# Side-chain swaps in a nanobody against a heavy-metal-associated domain protein

The target is a heavy-metal-associated domain-containing protein from Bacteroidota, or possibly one domain of it.

Target sequence: MVKVFKTDVAYTEKAKHIVHHLLQKYPYLCINFDLEDEDKIMRIEGTFFKAADIIHCLKEQGHCCVDLPIDLE

Starting nanobody (VHH) sequence: EVQLVESGGGLVKPGGSLRLSCAASGFELSDNYNFWFRQAPGKEREFVSAILRSGRTYYADSVKGRFTISRDNAKNSLYLQMNSLRAEDTAVYYCVTLMDEDSEGTEYWGQGTLVTVSS

Here is the predicted structure of the unmutated complex.
């Protein structure tokens, strides 16, 4: 399962921190940011995660996170 | 008023091609996230393709290589070029826009256009 999110994460160092934080909760995920994209795209690949939980995690880190209705295998 | 109107659906033989159009009014497609979804009889709605504000595109694996999403900002229209059509592509196709500047976003759906792929 691959999910794509729009975020407001602007800096590489914050993106690395968020990836580290998410991997503590979801150690089996592959998480990538494209910060050159104007939408600061976060791509998450794996199983056993819910978009709502990801959004909540980013909100706790002080960031907006919008679940784009893109459902890739 | 936000409005999305799909057109271009019809009956086509397997292996054929069809081009869907979606005319948007009340907002600019290029300021938002635009999608094609489809729903076959008795099935749930499924993602087909997306185009982001940047022009970046995504495709469901089942249509990748056969379908092409595009947006004409001057006409405020979204398109889906469908090639190498198969019976399993039979569905009602929906133009969808996510207007997002909040964390939950609002989805707007057109009324749909029927595509039937049949011998």
């Amino acid at each position: 399962m691959v999910k794509v999110f729009k975020t407001d994460v602007a800096y590489t160092e914050k993106a690395k921190h968020i990836v580290h934080h998410l991997l503590q909760k979801y150690p089996y995920l592959c998480i990538n940011f494209d910060l050159e994209d104007e939408d600061k795209i976060m791509r998450i690949e794996g199983t056993f995660f819910k978009a709502a939980d990801i959004i909540h995690c980013l909100k706790e880190q002080g960031h907006c996170c919008v679940d784009l209705p893109i459902d890739l295998e | 008023e936000v409005q999305l109107v799909e057109s271009g659906g019809g009956l086509v033989k397997p292996g054929g091609s069809l081009r869907l159009s979606c005319a948007a009014s009340g907002f600019e497609l290029s300021d938002n996230y635009n999608f094609w979804f489809r729903q076959a009889p008795g099935k749930e709605r499924e993602f087909v393709s997306a185009i982001l504000r940047s022009g970046r595109t995504y495709y469901a694996d089942s249509v990748k290589g056969r379908f092409t999403i595009s947006r004409d900002n001057a006409k405020n229209s979204l398109y889906l070029q469908m090639n190498s059509l198969r019976a399993e592509d039979t569905a009602v196709y929906y133009c969808v826009t996510l207007m997002d500047e909040d964390s939950e976003g609002t989805e707007y759906w057109g009324q749909g256009t029927l595509v039937t792929v049949s011998s």

The site on the target combines charged and nonpolar surfaces. Its strands contribute V4, K6, D34, I41, V66 and D67, while its loops supply the acidic run D37, E38 and D39, along with C64 and the stretch from L68 to E73. Numbering is sequential along each chain and follows no antibody scheme.

All structures and outcomes here are computed, so each change in binding is a prediction rather than a measurement. Each round makes one or more swaps in the template, meaning the best binder so far.

## Round 1: R53Y

Binder R53, in CDR2, forms salt bridges with target E38 and D39 and lies near the positive target K6. Is R53Y a gain, a loss or neutral for binding?

Result: A large predicted loss. The variant cannot be placed reliably on the target, probably because tyrosine gives up the charge pairing and adds a rigid ring.

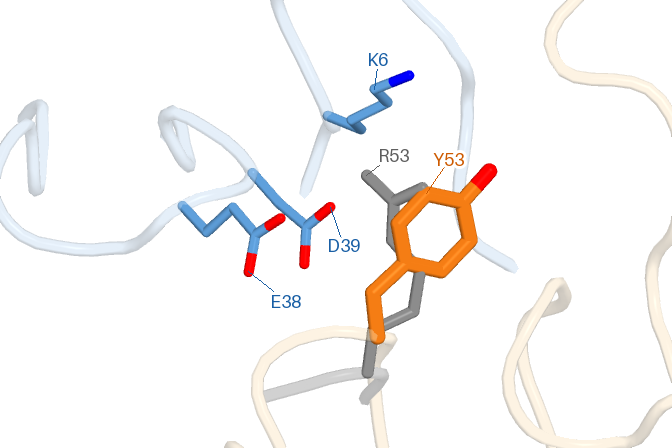
R53Y beside target K6, E38 and D39, with the old side chain gray, the new one orange and target residues blue. In every panel, a dashed line is a polar contact in that particular model; only those that persist from model to model count as bonds in the text.

## Round 2: S54V

Binder S54, also in CDR2, rests against target E38. What's the verdict on S54V?

Result: Unfavourable, with weaker predicted binding. Valine still meets target E38, and binder Y33 picks up target K6. A branched nonpolar group may suit the acidic loop less well than a small polar one.

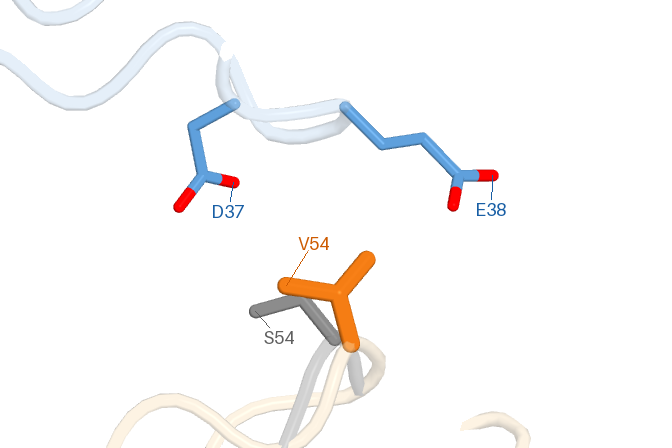
S54V with target D37 and E38.

## Round 3: D100V

In CDR3, binder D100 makes a salt bridge with target K6. How does binding shift, if at all, with D100V?

Result: It is predicted to shift upward, and D100V enters the template. Valine lies against target V66 and binder Y33 gains contact with target K6, although binder R56 loses its salt bridge to target D37. Nonpolar packing here seems worth more than the lost charge pairs.

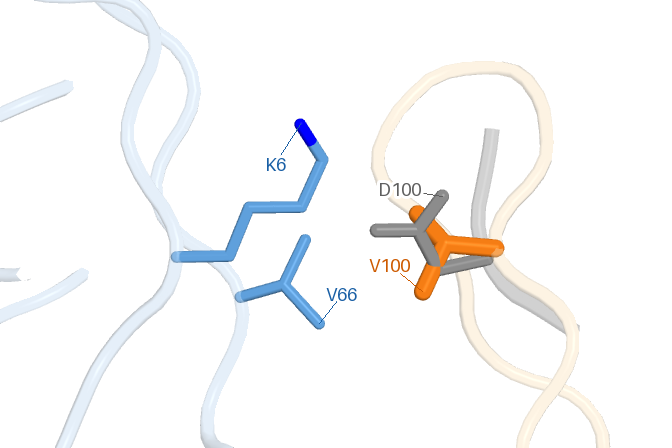
D100V with target K6 and V66.

## Round 4: Y33F, R53A, R56S and S103G

Binder Y33, in CDR1, touches target K6, D39 and L68 and hydrogen-bonds to that aspartate. Binder R53 pairs with target E38 and D39, binder R56 (CDR2) pairs with target D34, and binder S103 (CDR3) meets target C64. Is the combination a gain, a loss or neutral?

Result: A predicted loss. F33 keeps the packing without the hydrogen bond, while A53, S56 and G103 only graze the target. Binder Y58 gains a hydrogen bond to target R43 but leaves target L72. The missing salt bridges are a plausible cause, though no swap is isolated.

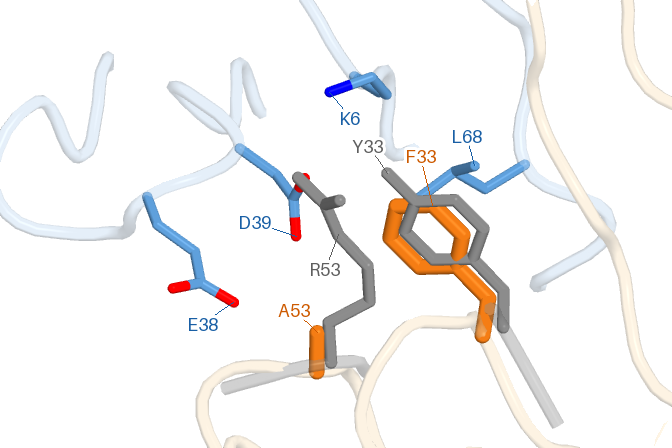
Y33F and R53A with target K6, E38, D39 and L68.

## Round 5: L52R

Binder L52, in CDR2, sits against target I41 and L68. What's the verdict on L52R?

Result: Strongly unfavourable, with much weaker predicted binding and no dependable model of the complex. Although acidic target residues are nearby, this position faces nonpolar side chains, where a charge is probably costly to bury.

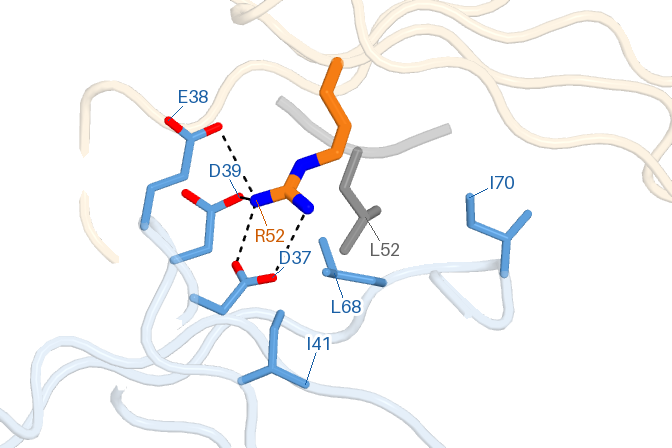
L52R with target D37, E38, D39, I41, L68 and I70.

## Round 6: A50Y

The methyl group of binder A50, in CDR2, contacts target I70. How does binding shift, if at all, with A50Y?

Result: It shifts sharply downward in the prediction. No convincing bound arrangement emerges, which suggests there is too little room for a ring beside target I70.

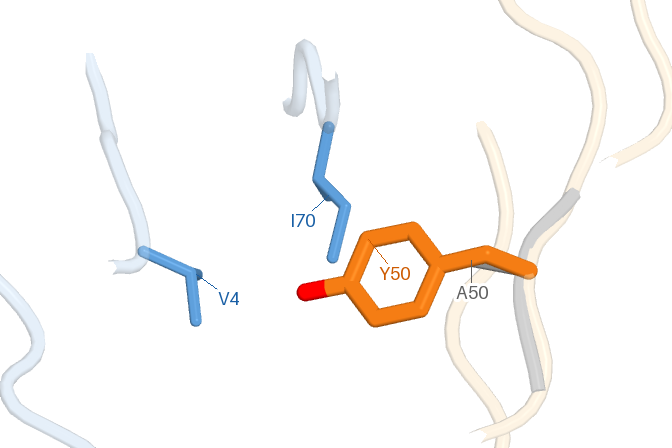
A50Y overlaid on the template's pose, with target V4 and I70.

## Round 7: A50Q

The same binder alanine, facing target I70, now becomes glutamine, which is polar and more flexible than tyrosine. Is A50Q a gain, a loss or neutral?

Result: A large predicted loss, again with the binder's placement uncertain. Two quite different larger residues fare alike, so size is the likeliest limit.

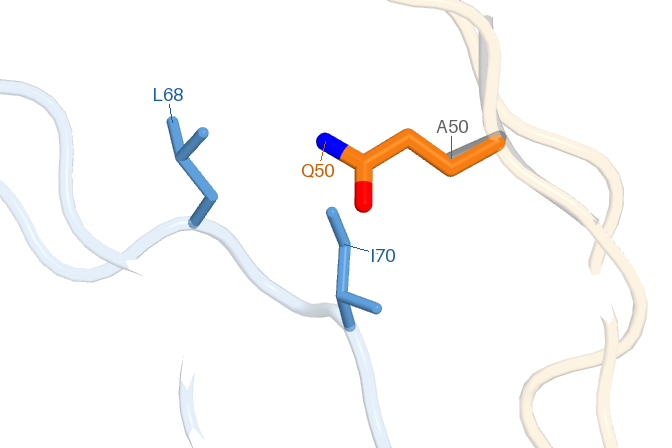
A50Q overlaid on the template's pose, with target L68 and I70.

## Round 8: R53K, S54F, Y59H and L98Y

In this template, binder R53 pairs with target E38 and D39, and binder S54 hydrogen-bonds to target D37. Binder Y59 (CDR2) brushes target L72, while binder L98 (CDR3) skims target D67, L68 and P69. What's the verdict on these four swaps?

Result: Unfavourable, as computed binding weakens. Y98 hydrogen-bonds to the backbone of target D67 and packs against target L68 and P69. F54 meets target E38 and D39, while K53 and H59 make only faint contact. The new contacts may not repay the salt bridges and hydrogen bond lost at binder positions 53 and 54.

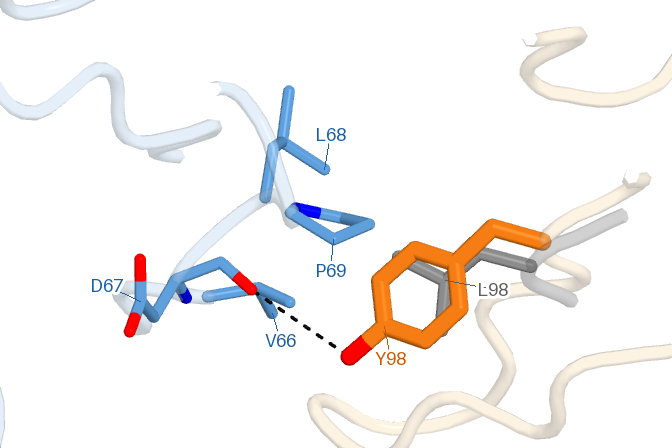
L98Y with target V66, D67, L68 and P69.

## Round 9: R56K

Binder R56 lies against target D34 and forms a salt bridge with it. How does binding shift, if at all, with R56K?

Result: Predicted binding doesn't shift appreciably, and the template keeps R56. Lysine hardly reaches target D34, and binder L52 loses touch with target L68. This salt bridge appears dispensable, at least while the positive charge remains.

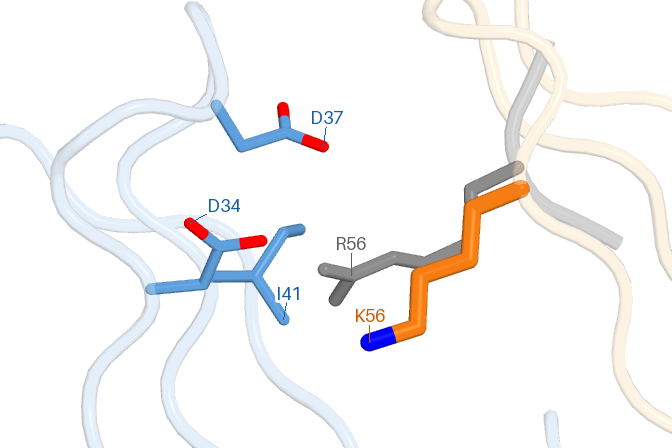
R56K with target D34, D37 and I41.

## Round 10: Y33N, R53H, R56I and Y59S

Binder Y33 contacts target K6, D39 and L68. The two binder arginines supply salt bridges to target D34, E38 and D39, and binder Y59 grazes target L72. Is this set a gain, a loss or neutral?

Result: A large predicted loss, with no trustworthy complex to inspect. Removing a well-packed ring and two positive charges together probably strips away too much, but their shares cannot be separated.

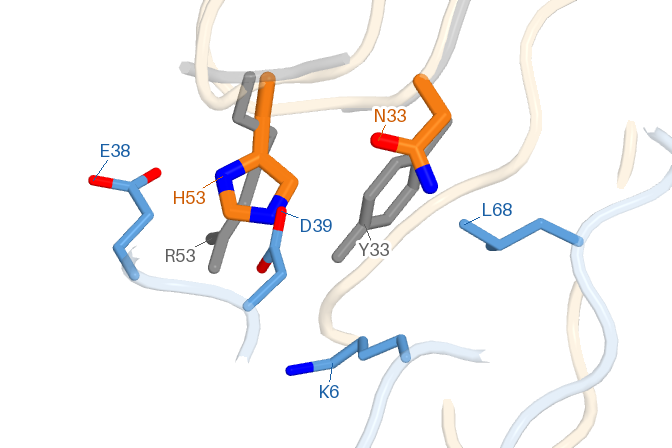
Y33N and R53H overlaid on the template's pose, with target K6, E38, D39 and L68.

## Round 11: Y33V

Here binder Y33, which spans target K6, D39 and L68, changes alone. What's the verdict on Y33V?

Result: Very unfavourable, with far weaker predicted binding. Valine keeps only a light touch on target L68, and binder L52 loses its contact with that residue. A short branched side chain apparently cannot cover the surface that the ring does.

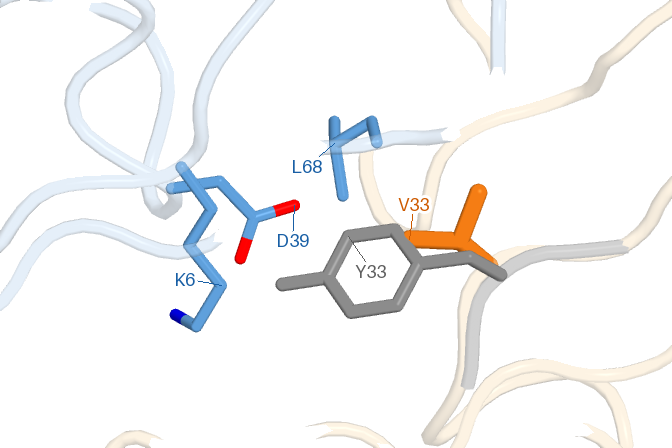
Y33V with target K6, D39 and L68.

## Round 12: Y58T

Binder Y58, in CDR2, lies across target V4, I70 and L72. How does binding shift, if at all, with Y58T?

Result: It shifts far downward in the prediction, and the bound position becomes uncertain. Threonine is probably too short to cover this nonpolar patch.

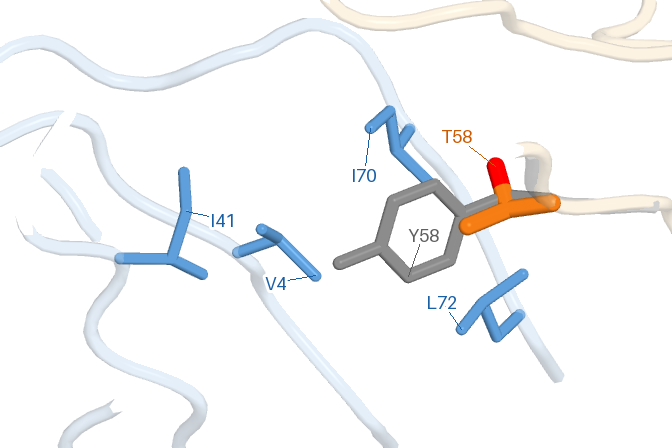
Y58T overlaid on the template's pose, with target V4, I41, I70 and L72.

## Round 13: R53N

Binder R53, the partner of target E38 and D39, becomes a shorter, uncharged amide. Is R53N a gain, a loss or neutral?

Result: A predicted loss. Asparagine scarcely reaches either acid. Binder S54 gains contact with target E38 and binder R56 regains its salt bridge to target D37, but these seem unable to replace the arginine's charge pairing.

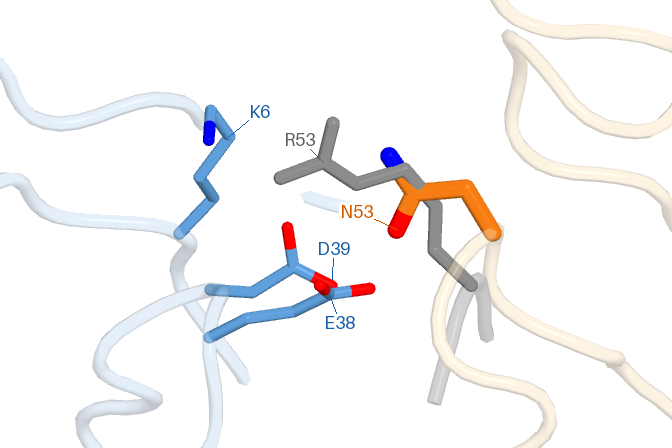
R53N with target K6, E38 and D39.

## Round 14: Y33F, R53T, D102G and S103G

Binder Y33 packs against target K6, D39 and L68, with a hydrogen bond to the aspartate, and binder R53 pairs with target E38 and D39. In CDR3, binder D102 has no lasting target contact, and binder S103 meets target C64. What's the verdict on this combination?

Result: Favourable: predicted binding improves, and all four swaps enter the template. F33 keeps the ring's packing, and T53 hydrogen-bonds to target D39. G102 has no steady partner, and G103 brushes target C64 and V66. These contacts don't explain the gain. The glycines might let CDR3 settle more comfortably, but no single swap can take the credit.

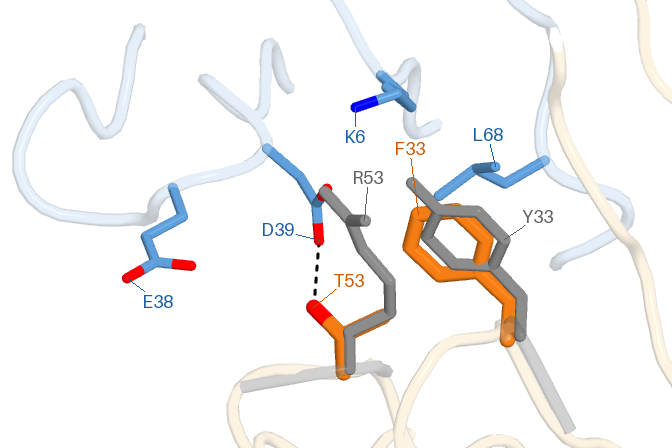
Y33F and R53T with target K6, E38, D39 and L68.

## Round 15: Y58W, L98W, G103Y and E104L

Binder Y58 covers target V4, I70 and L72, and binder L98 rests on target L68. In CDR3, binder G103 and E104 both skim target V66, and the glycine also skims target C64. How does binding shift, if at all, with these swaps?

Result: It is predicted to shift steeply downward, with no reliable fit to the target. Three bulkier aromatic residues may overcrowd the interface, though any one swap could be responsible.

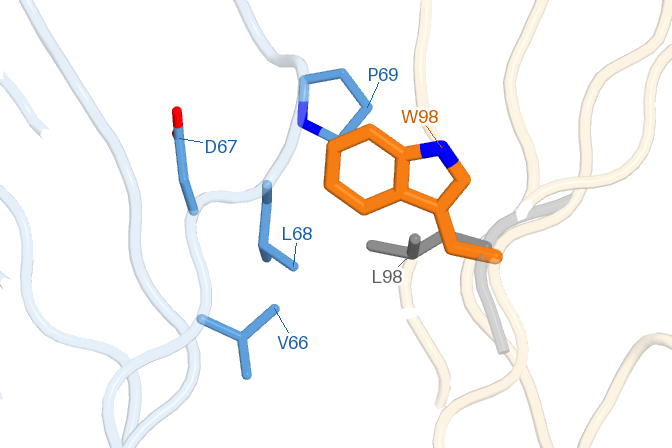
L98W overlaid on the template's pose, with target V66, D67, L68 and P69.

## Round 16: E28T, L29F, N34D and E107Y

Binder E28, L29 and N34, in CDR1, make no persistent target contact. Binder E107, in CDR3, lightly touches target P69. Is this variant a gain, a loss or neutral?

Result: A predicted loss. Y107 packs against target P69, and the CDR1 positions still lack steady partners, so the contacts offer no explanation. A change in the binder's own loop shape is one possibility.

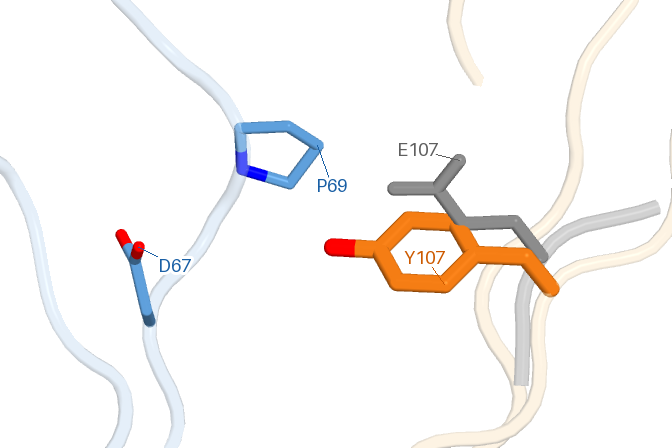
E107Y with target D67 and P69.

## Round 17: E28T

Binder E28, which has no regular partner on the target, now changes alone. What's the verdict on E28T?

Result: Neutral. Predicted binding is about the same, and the template keeps E28. Threonine also stays clear of the target, so the previous round's loss probably involves its other swaps.

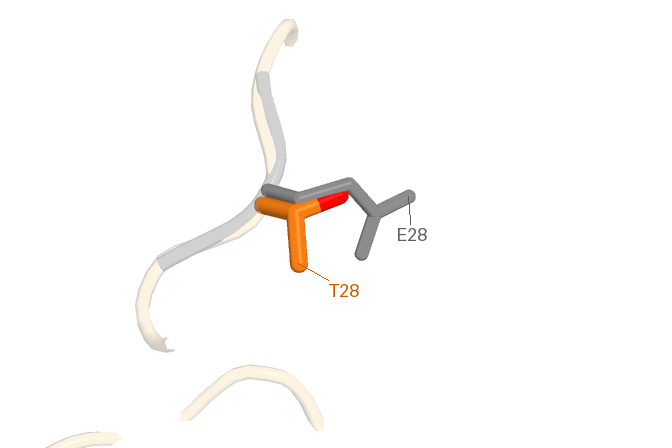
E28T, with no target residue close enough to be drawn.

## Round 18: T53R

Binder T53 hydrogen-bonds to target D39. How does binding shift, if at all, when T53R returns this position to arginine?

Result: It shifts upward in the prediction, and R53 joins the template. Arginine lies along target E38 and forms salt bridges with target E38 and D39, which apparently outweigh repulsion from target K6. This suggests that round 14 improves through its other three swaps, despite R53T.

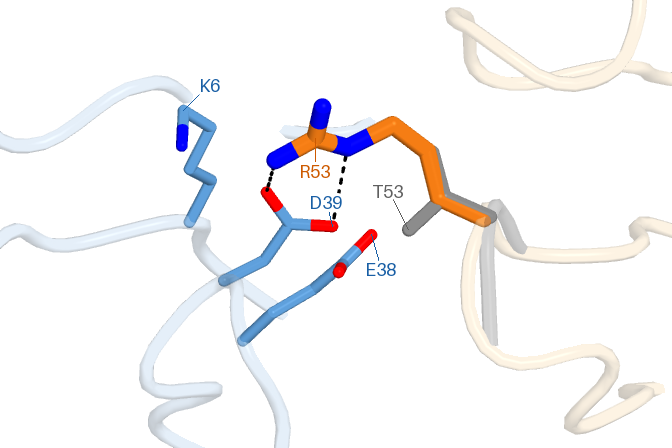
T53R with target K6, E38 and D39.

## Round 19: S54R

Binder S54 hydrogen-bonds to target D37. Is S54R a gain, a loss or neutral?

Result: A predicted loss, so S54 stays. Arginine rests against target D37 and E38, but loses the hydrogen bond and forms no salt bridge. Together with S54V, this suggests that a small polar residue fits here better than a larger one, even one of complementary charge.

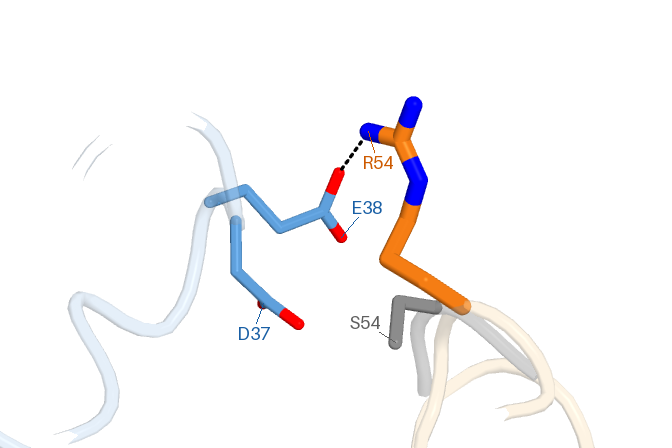
S54R with target D37 and E38.

## The final design: Y33F, D100V, D102G and S103G

The best design overall is the template from round 18. It is predicted to bind far better than the start, and its interface is modelled with confidence.

Final sequence: EVQLVESGGGLVKPGGSLRLSCAASGFELSDNFNFWFRQAPGKEREFVSAILRSGRTYYADSVKGRFTISRDNAKNSLYLQMNSLRAEDTAVYYCVTLMVEGGEGTEYWGQGTLVTVSS

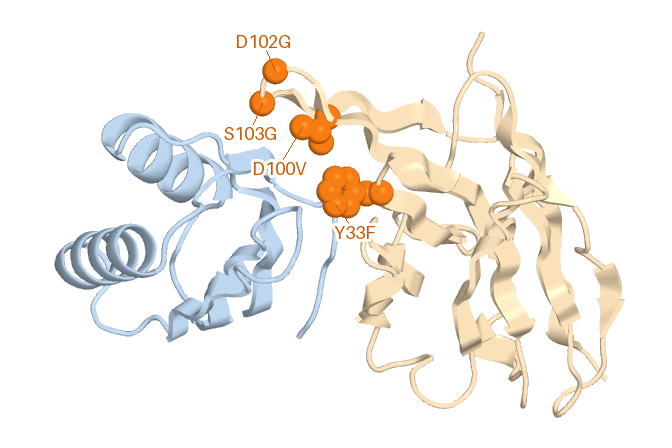
The whole final complex, with the target pale blue, the binder pale orange and the side chains that differ from the start as orange spheres.

## What this target wants from a binder

The predictions favour closely fitted nonpolar packing. Binder A50 should stay small against target I70, binder L52 nonpolar against target I41, and binder Y58 aromatic across target V4, I70 and L72. Binder position 33 calls for a ring spanning target K6, D39 and L68, and phenylalanine serves without a hydroxyl. Binder F35, F37 and F47 together cover target P69 to D71, though none is varied here.

At the target's acidic loop, the predictions favour arginine at binder position 53 and serine at 54, while 56 accepts arginine or lysine. In CDR3 they prefer valine to aspartate at 100, against target V66 and K6. Glycines at binder positions 102 and 103 are supported only as a group with Y33F.

The swaps to avoid, on these predictions, are those that add bulk at binder position 50 or 54, put a charge at 52, remove the ring at 33 or 58, or give up the salt bridges at 53.